User: Which surface does this nanobody cover on its target, hemerythrin from an Acidimicrobiaceae bacterium?

Target: MDAIELLTGDHDEVRRLFDQFRSASDADNEDQERELQRQIFVELETHTRIEEDVFYPAVKELGVDGLTETVAEGIQEHHVVKVLMREIEDLSDHSVFKAKMTVLIENVEHHAEEEESDIFPQLREHMGQERLDELGDQLAAAK

Starting nanobody: EVQLVESGGGLVQAGGSLRLSCVASGIDLDDDLLAWYRQPPGNERDWVATILDDFTKYADSVKGRFTVSRDNAKNTLYLQMNSLEPEDTATYYCWDVLNDIWGQGTLVTVSS

Predicted structure:
């Protein structure tokens, strides 16, 4: 499994959890909302960590114009997500919890879409399949 | 003052076990996203394990040998390390991920 397939799979798992959260939220099932919020947070911690520790350094090494700036933006998007996660962690107000989870989900979906549209094609063009496979192994080992 | 303090490190023979503790003061660890990291000598910090409530994840290198747990009544995070090998030698840190608070670390040395 190459790096793009692995990270796309991670994005799809997170999207699956987001769909489940939306269903629980629509039903006002507070216990399930919190259960899914915890699952989402563990998945987001893992995903942002392997991107920052393994993936983003490899992307920057390509030396493609604009990718270093794109990575820097991605790191700031991770930061915004972490700020929201911290604020949600201690919330007791259910309506504010729903609102912040909605904003968190939208930010993560936007971030994942940007990686899939702006970074992954550049890797396909410039990295070569052998390096993508190696990076995939490195990402899997870091999970 | 908010602090995380690790303890339980030391010298152990390969194949042995240790239990690390991370005690929090000034902050309640209940419901927090918590992690263990380790820094082998001369290397960068490596992720070891993450816990939130009853959801846990482990690095492949420690899966099946290490168990993360917590005792909310003692405000303490634990790392049970079994079947230790020399490559497990590192300073081990606990981290409250979303509050971004690190402990000072506890040294584990595994001798062959």
């Amino acid at each position: 499994m190459d790096a793009i397939e692995l990270l796309t799979g991670d994005h799809d798992e997170v999207r699956r959890l987001f769909d489940q959260f939306r269903s629980a939220s629509d039903a006002d099932n507070e216990d399930q909302e919190r259960e899914l919020q915890r699952q989402i947070f563990v998945e987001l911690e893992t995903h942002t960590r392997i991107e920052e520790d393994v993936f983003y350094p490899a992307v920057k090494e390509l030396g493609v114009d604009g990718l270093t700036e794109t990575v820097a933006e991605g790191i700031q998007e991770h930061h915004v997500v972490k700020v929201l996660m911290r604020e949600i962690e201690d919330l007791s107000d259910h309506s504010v919890f729903k609102a912040k989870m909605t904003v968190l989900i939208e930010n993560v979906e936007h971030h994942a879409e940007e990686e899939e549209s702006d970074i992954f094609p550049q890797l396909r063009e410039h990295m070569g399949q052998e390096r993508l496979d190696e990076l995939g192994d490195q990402l899997a080992a870091a999970k | 003052e908010v602090q995380l303090v690790e303890s339980g490190g030391g010298l152990v023979q390969a194949g042995g076990s240790l239990r690390l503790s991370c005690v929090a003061s000034g902050i309640d660890l209940d419901d927090d996203l918590l992690a263990w990291y380790r820094q082998p000598p001369g290397n960068e910090r490596d992720w070891v394990a993450t816990i939130l409530d009853d959801f846990t994840k482990y690095a492949d290198s420690v899966k099946g040998r290490f168990t993360v747990s917590r005792d909310n009544a003692k405000n303490t995070l634990y790392l049970q390390m079994n079947s230790l090998e020399p490559e497990d030698t590192a300073t081990y840190y606990c981290w409250d991920v979303l509050n971004d608070i690190w402990g000072q670390g506890t040294l584990v040395t595994v001798s062959s």

Model: It mainly covers two helical stretches, target E35 to R49 and K82 to E89, where charged residues surround the hydrophobic F41, V42 and M85. Numbering runs sequentially along each chain, without an antibody scheme. Every structure and effect on binding here comes from computation, not experiment.

User: Each trial is compared with the template, the best design so far. What does L98E do?

Model: Binder L98, in CDR3, rests against target M85, R86 and E89. With glutamate, predicted affinity falls sharply. No reliable pose emerges, but the likely cost is trading hydrophobic contact for a negative charge beside target E89.

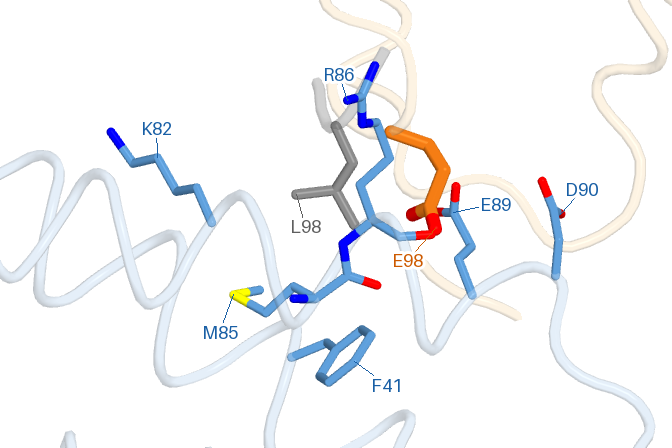
L98E overlaid on the template's pose near target M85, R86 and E89, with the old side chain gray, the new one orange and target residues blue. Only one of the repeated predictions is pictured each time, with dashes for its possible hydrogen bonds; the description keeps to bonds found in a majority of the models.

User: And D31S?

Model: Binder D31, in CDR1, only grazes target E89. Predicted binding is essentially unchanged, so the template keeps aspartate. Serine makes the same marginal contact, suggesting that this position contributes little in this design.

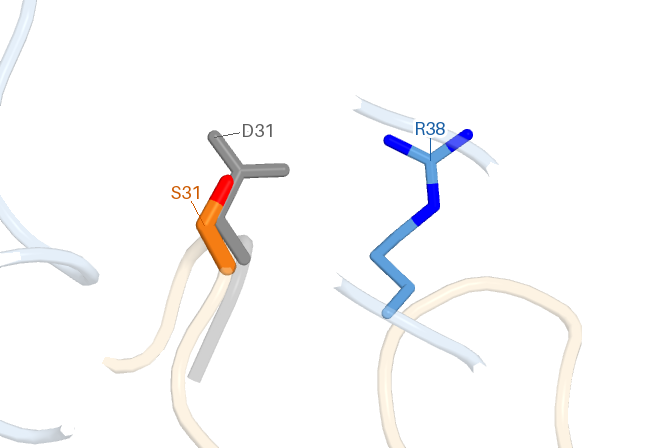
D31S with target R38.

User: What about L33Q?

Model: Binder L33, in CDR1, lies against target E45 and hydrogen-bonds through its backbone to target E89. The variant ranks far lower. Its placement is uncertain, but a polar amide may be a poor match for the edge of the hydrophobic patch.

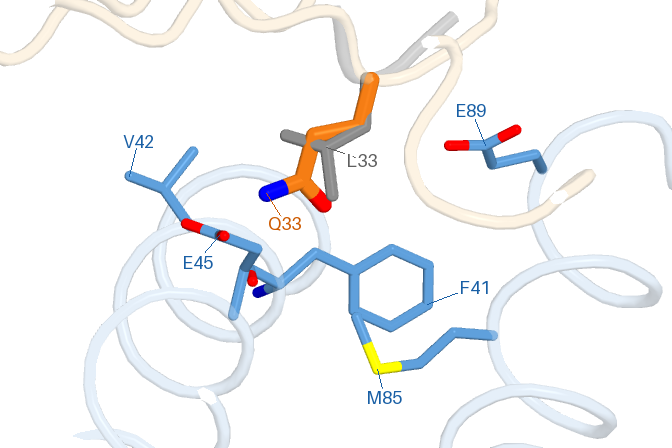
L33Q with target F41, V42, E45, M85 and E89.

User: How does F55L fare?

Model: Binder F55, in CDR2, contacts target E35, R38 and Q39. Predicted binding is improved, and F55L enters the template. Leucine keeps target R38 and Q39 and exchanges E35 for V42, while binder L33 gains contact with target F41. The smaller side chain probably settles more easily toward the hydrophobic patch.

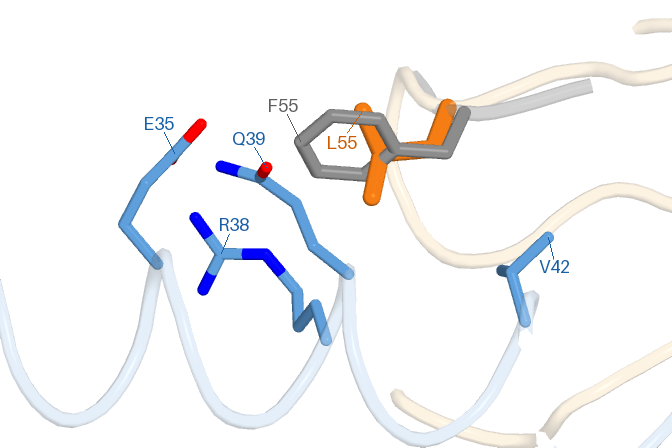
F55L with target E35, R38, Q39 and V42.

User: What happens with A59I?

Model: Binder A59, in CDR2, just brushes target K143. Predicted affinity rises greatly, and the replacement is carried forward. Isoleucine only skims target A141 and K143, while binder K57 gains a hydrogen bond to target T46. The direct contacts do not explain so large a gain; the loop may simply sit better.

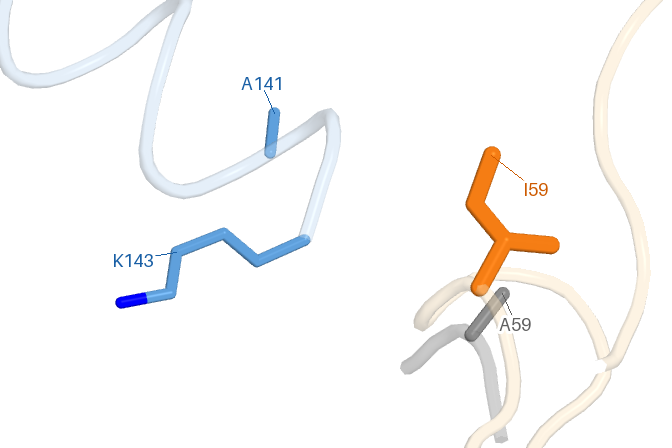
A59I with target A141 and K143.

User: And D53W?

Model: Binder D53, in CDR2, lies against target R38 and forms a salt bridge with it. Predicted binding is strongly reduced, with no dependable pose. Tryptophan cannot supply that charge pairing, and its bulk may be hard to accommodate.

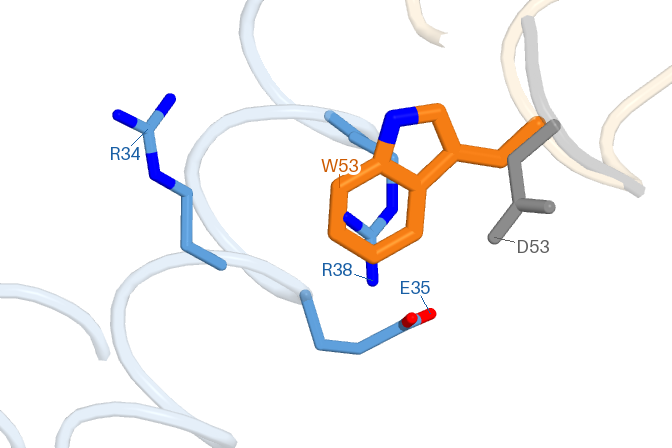
D53W overlaid on the template's pose near target R34, E35 and R38.

User: What does D32L do?

Model: Binder D32, in CDR1, touches target E89, placing its negative charge near both E89 and D90. Predicted affinity increases, so D32L joins F55L and A59I in the template. Leucine retains the E89 contact, probably with the repulsion relieved. Binder D31 also gains a salt bridge to target R38, and binder T50 recovers its starting hydrogen bond to target E45.

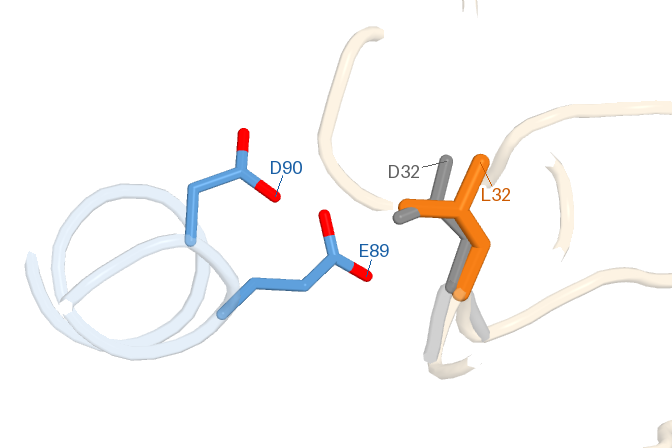
D32L with target E89 and D90.

User: How does L98E behave on this template?

Model: Binder L98 now touches target F41 as well as M85, R86 and E89. Glutamate again ranks far lower and yields no trustworthy pose. The intervening replacements apparently do nothing to make this site accept an acid.

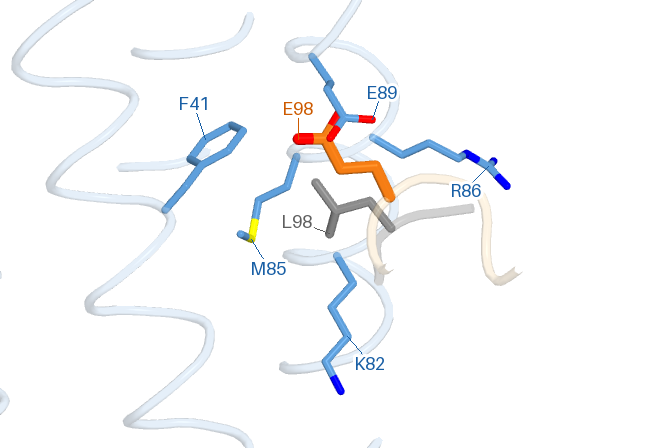
L98E overlaid on the template's pose near target F41, M85, R86 and E89.

User: What about L55A?

Model: Binder L55 sits against target R38, Q39 and V42. Predicted affinity decreases steeply. Alanine has no consistent target contact and the binder shifts, losing the salt bridge from its D31 to target R38, along with contacts from its L32 to target E89 and its L52 to target V42. Leucine seems to offer a useful size, fitting better than phenylalanine while reaching where alanine cannot.

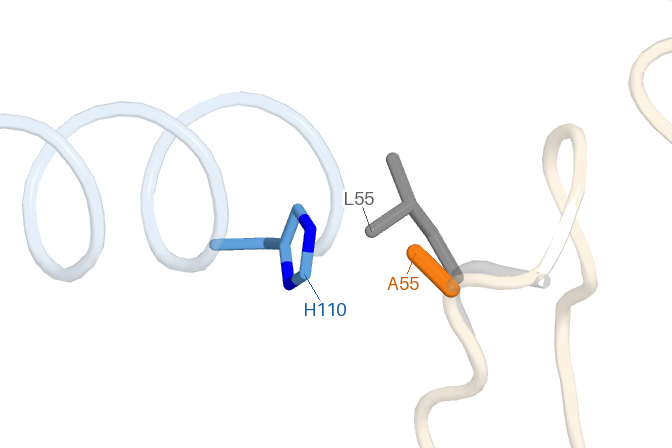
L55A, with the earlier binder overlaid on the new pose and target H110 drawn.

User: And L33F?

Model: Binder L33 still contacts target E45, with its backbone bonded to target E89. This trial ranks lower. Phenylalanine keeps both interactions and adds target F41, V42 and M85, but the binder loses its D31 salt bridge, L32 contact and T50 hydrogen bond. The ring may gain its contacts by displacing its neighbours.

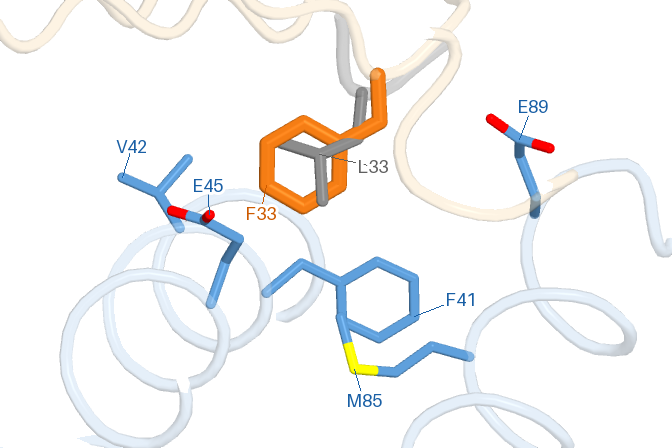
L33F with target F41, V42, E45, M85 and E89.

User: What follows from K57V?

Model: Binder K57, in CDR2, lies along target V42, pairs its charge with E43 and hydrogen-bonds to T46. Predicted binding is greatly reduced, and the pose is unresolved. Valine is short and nonpolar, so losing both polar interactions is the likely cause.

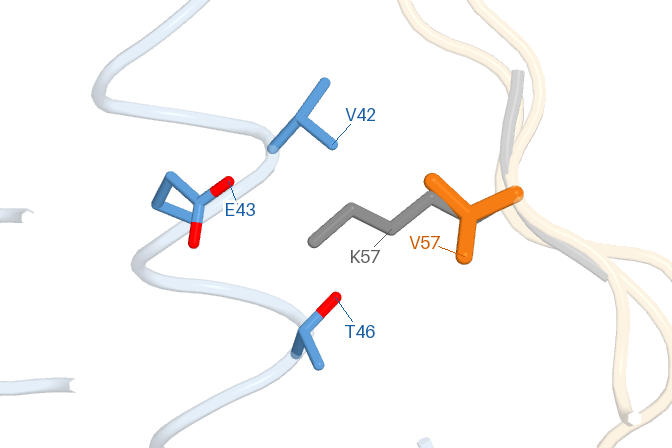
K57V overlaid on the template's pose near target V42, E43 and T46.

User: How about T50V?

Model: Binder T50, in CDR2, hydrogen-bonds to target E45. Predicted affinity falls. Valine hardly reaches E45, and although binder W47 gains a hydrogen bond to the backbone of target A142 and binder D53 is no longer near target E35, these do not compensate. Since valine resembles threonine in shape, the hydroxyl is probably what matters.

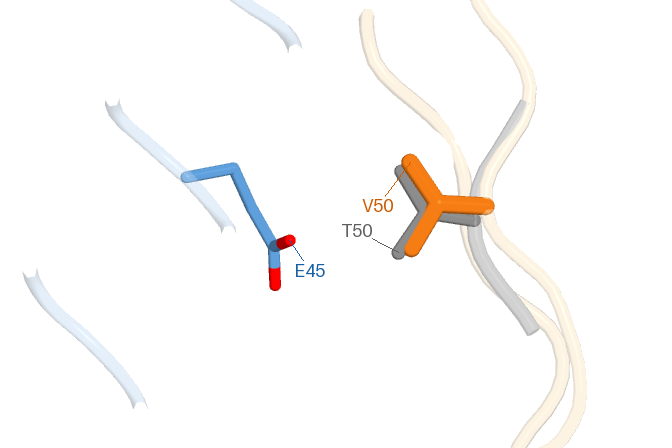
T50V with target E45.

User: And L52Y?

Model: Binder L52, in CDR2, nestles against target R38, F41 and V42. With tyrosine, predicted binding is reduced. It keeps those contacts and hydrogen-bonds to target Q37, and binder L33 gains target F41, but the bond from binder T50 to target E45 disappears. The larger ring may disturb a more valuable interaction than it adds.

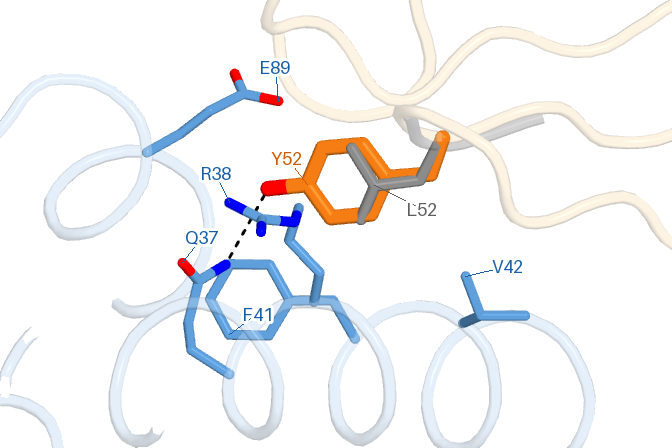
L52Y with target Q37, R38, F41 and V42.

User: What does L98W do?

Model: Binder L98 meets target F41, M85, R86 and E89. The variant ranks far lower. Tryptophan touches the same residues, but binder L33 loses its backbone bond to target E89. Binder D53 and D96 also move away from nearby target acids, which should help, so the bulky ring may be prying the surfaces apart.

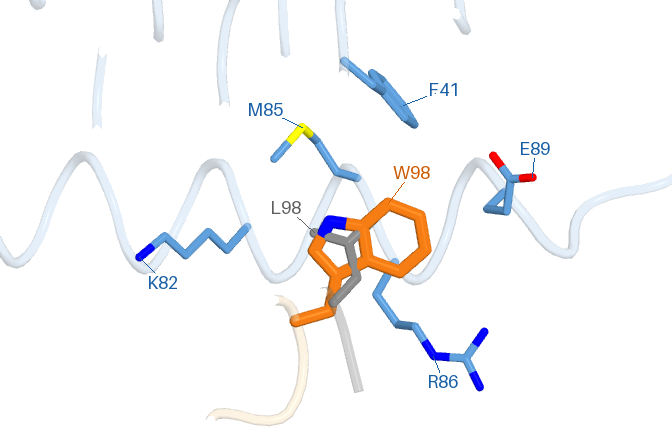
L98W with target F41, M85, R86 and E89.

User: And N99L?

Model: Binder N99, in CDR3, leans on target R86. Predicted affinity decreases sharply, and no convincing pose is found. That contact alone does not explain the size of the loss; asparagine may support the loop's shape or suit the polar surroundings.

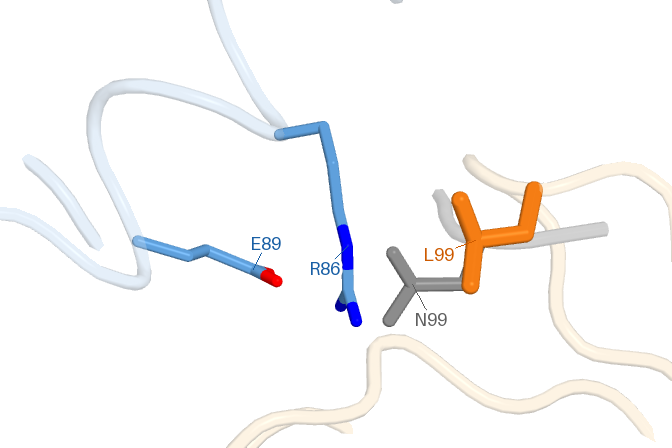
N99L with target R86 and E89.

User: Which design ranks highest overall?

Model: The template carrying D32L, F55L and A59I ranks far higher than the start, and its interface is predicted with confidence.

Final nanobody: EVQLVESGGGLVQAGGSLRLSCVASGIDLDDLLLAWYRQPPGNERDWVATILDDLTKYIDSVKGRFTVSRDNAKNTLYLQMNSLEPEDTATYYCWDVLNDIWGQGTLVTVSS

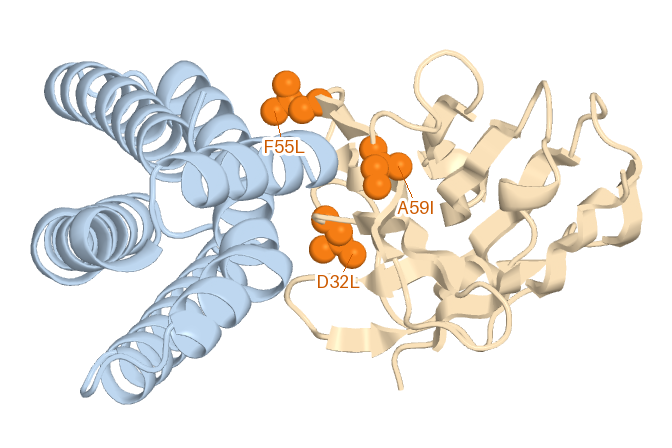
The final complex, with the target pale blue, the binder pale orange and the side chains from D32L, F55L and A59I as orange spheres.

User: What does this target want from a binder?

Model: The predictions favor medium-sized hydrophobic side chains around target F41, V42 and M85, specifically leucine at binder positions 33, 52, 55 and 98. Each outranks the aromatic tried in its place. Around that core, they favor matched polar partners: binder D53 with target R38, binder T50 with target E45, and binder K57 with target E43 and T46. They also prefer an uncharged leucine at binder position 32 and, for less clear reasons, isoleucine at 59 and asparagine at 99.

They disfavor acids at binder positions 32 and 98 near target E89, glutamine at 33, shrinking 55 to alanine, and extra bulk that gains contacts at the expense of existing hydrogen bonds.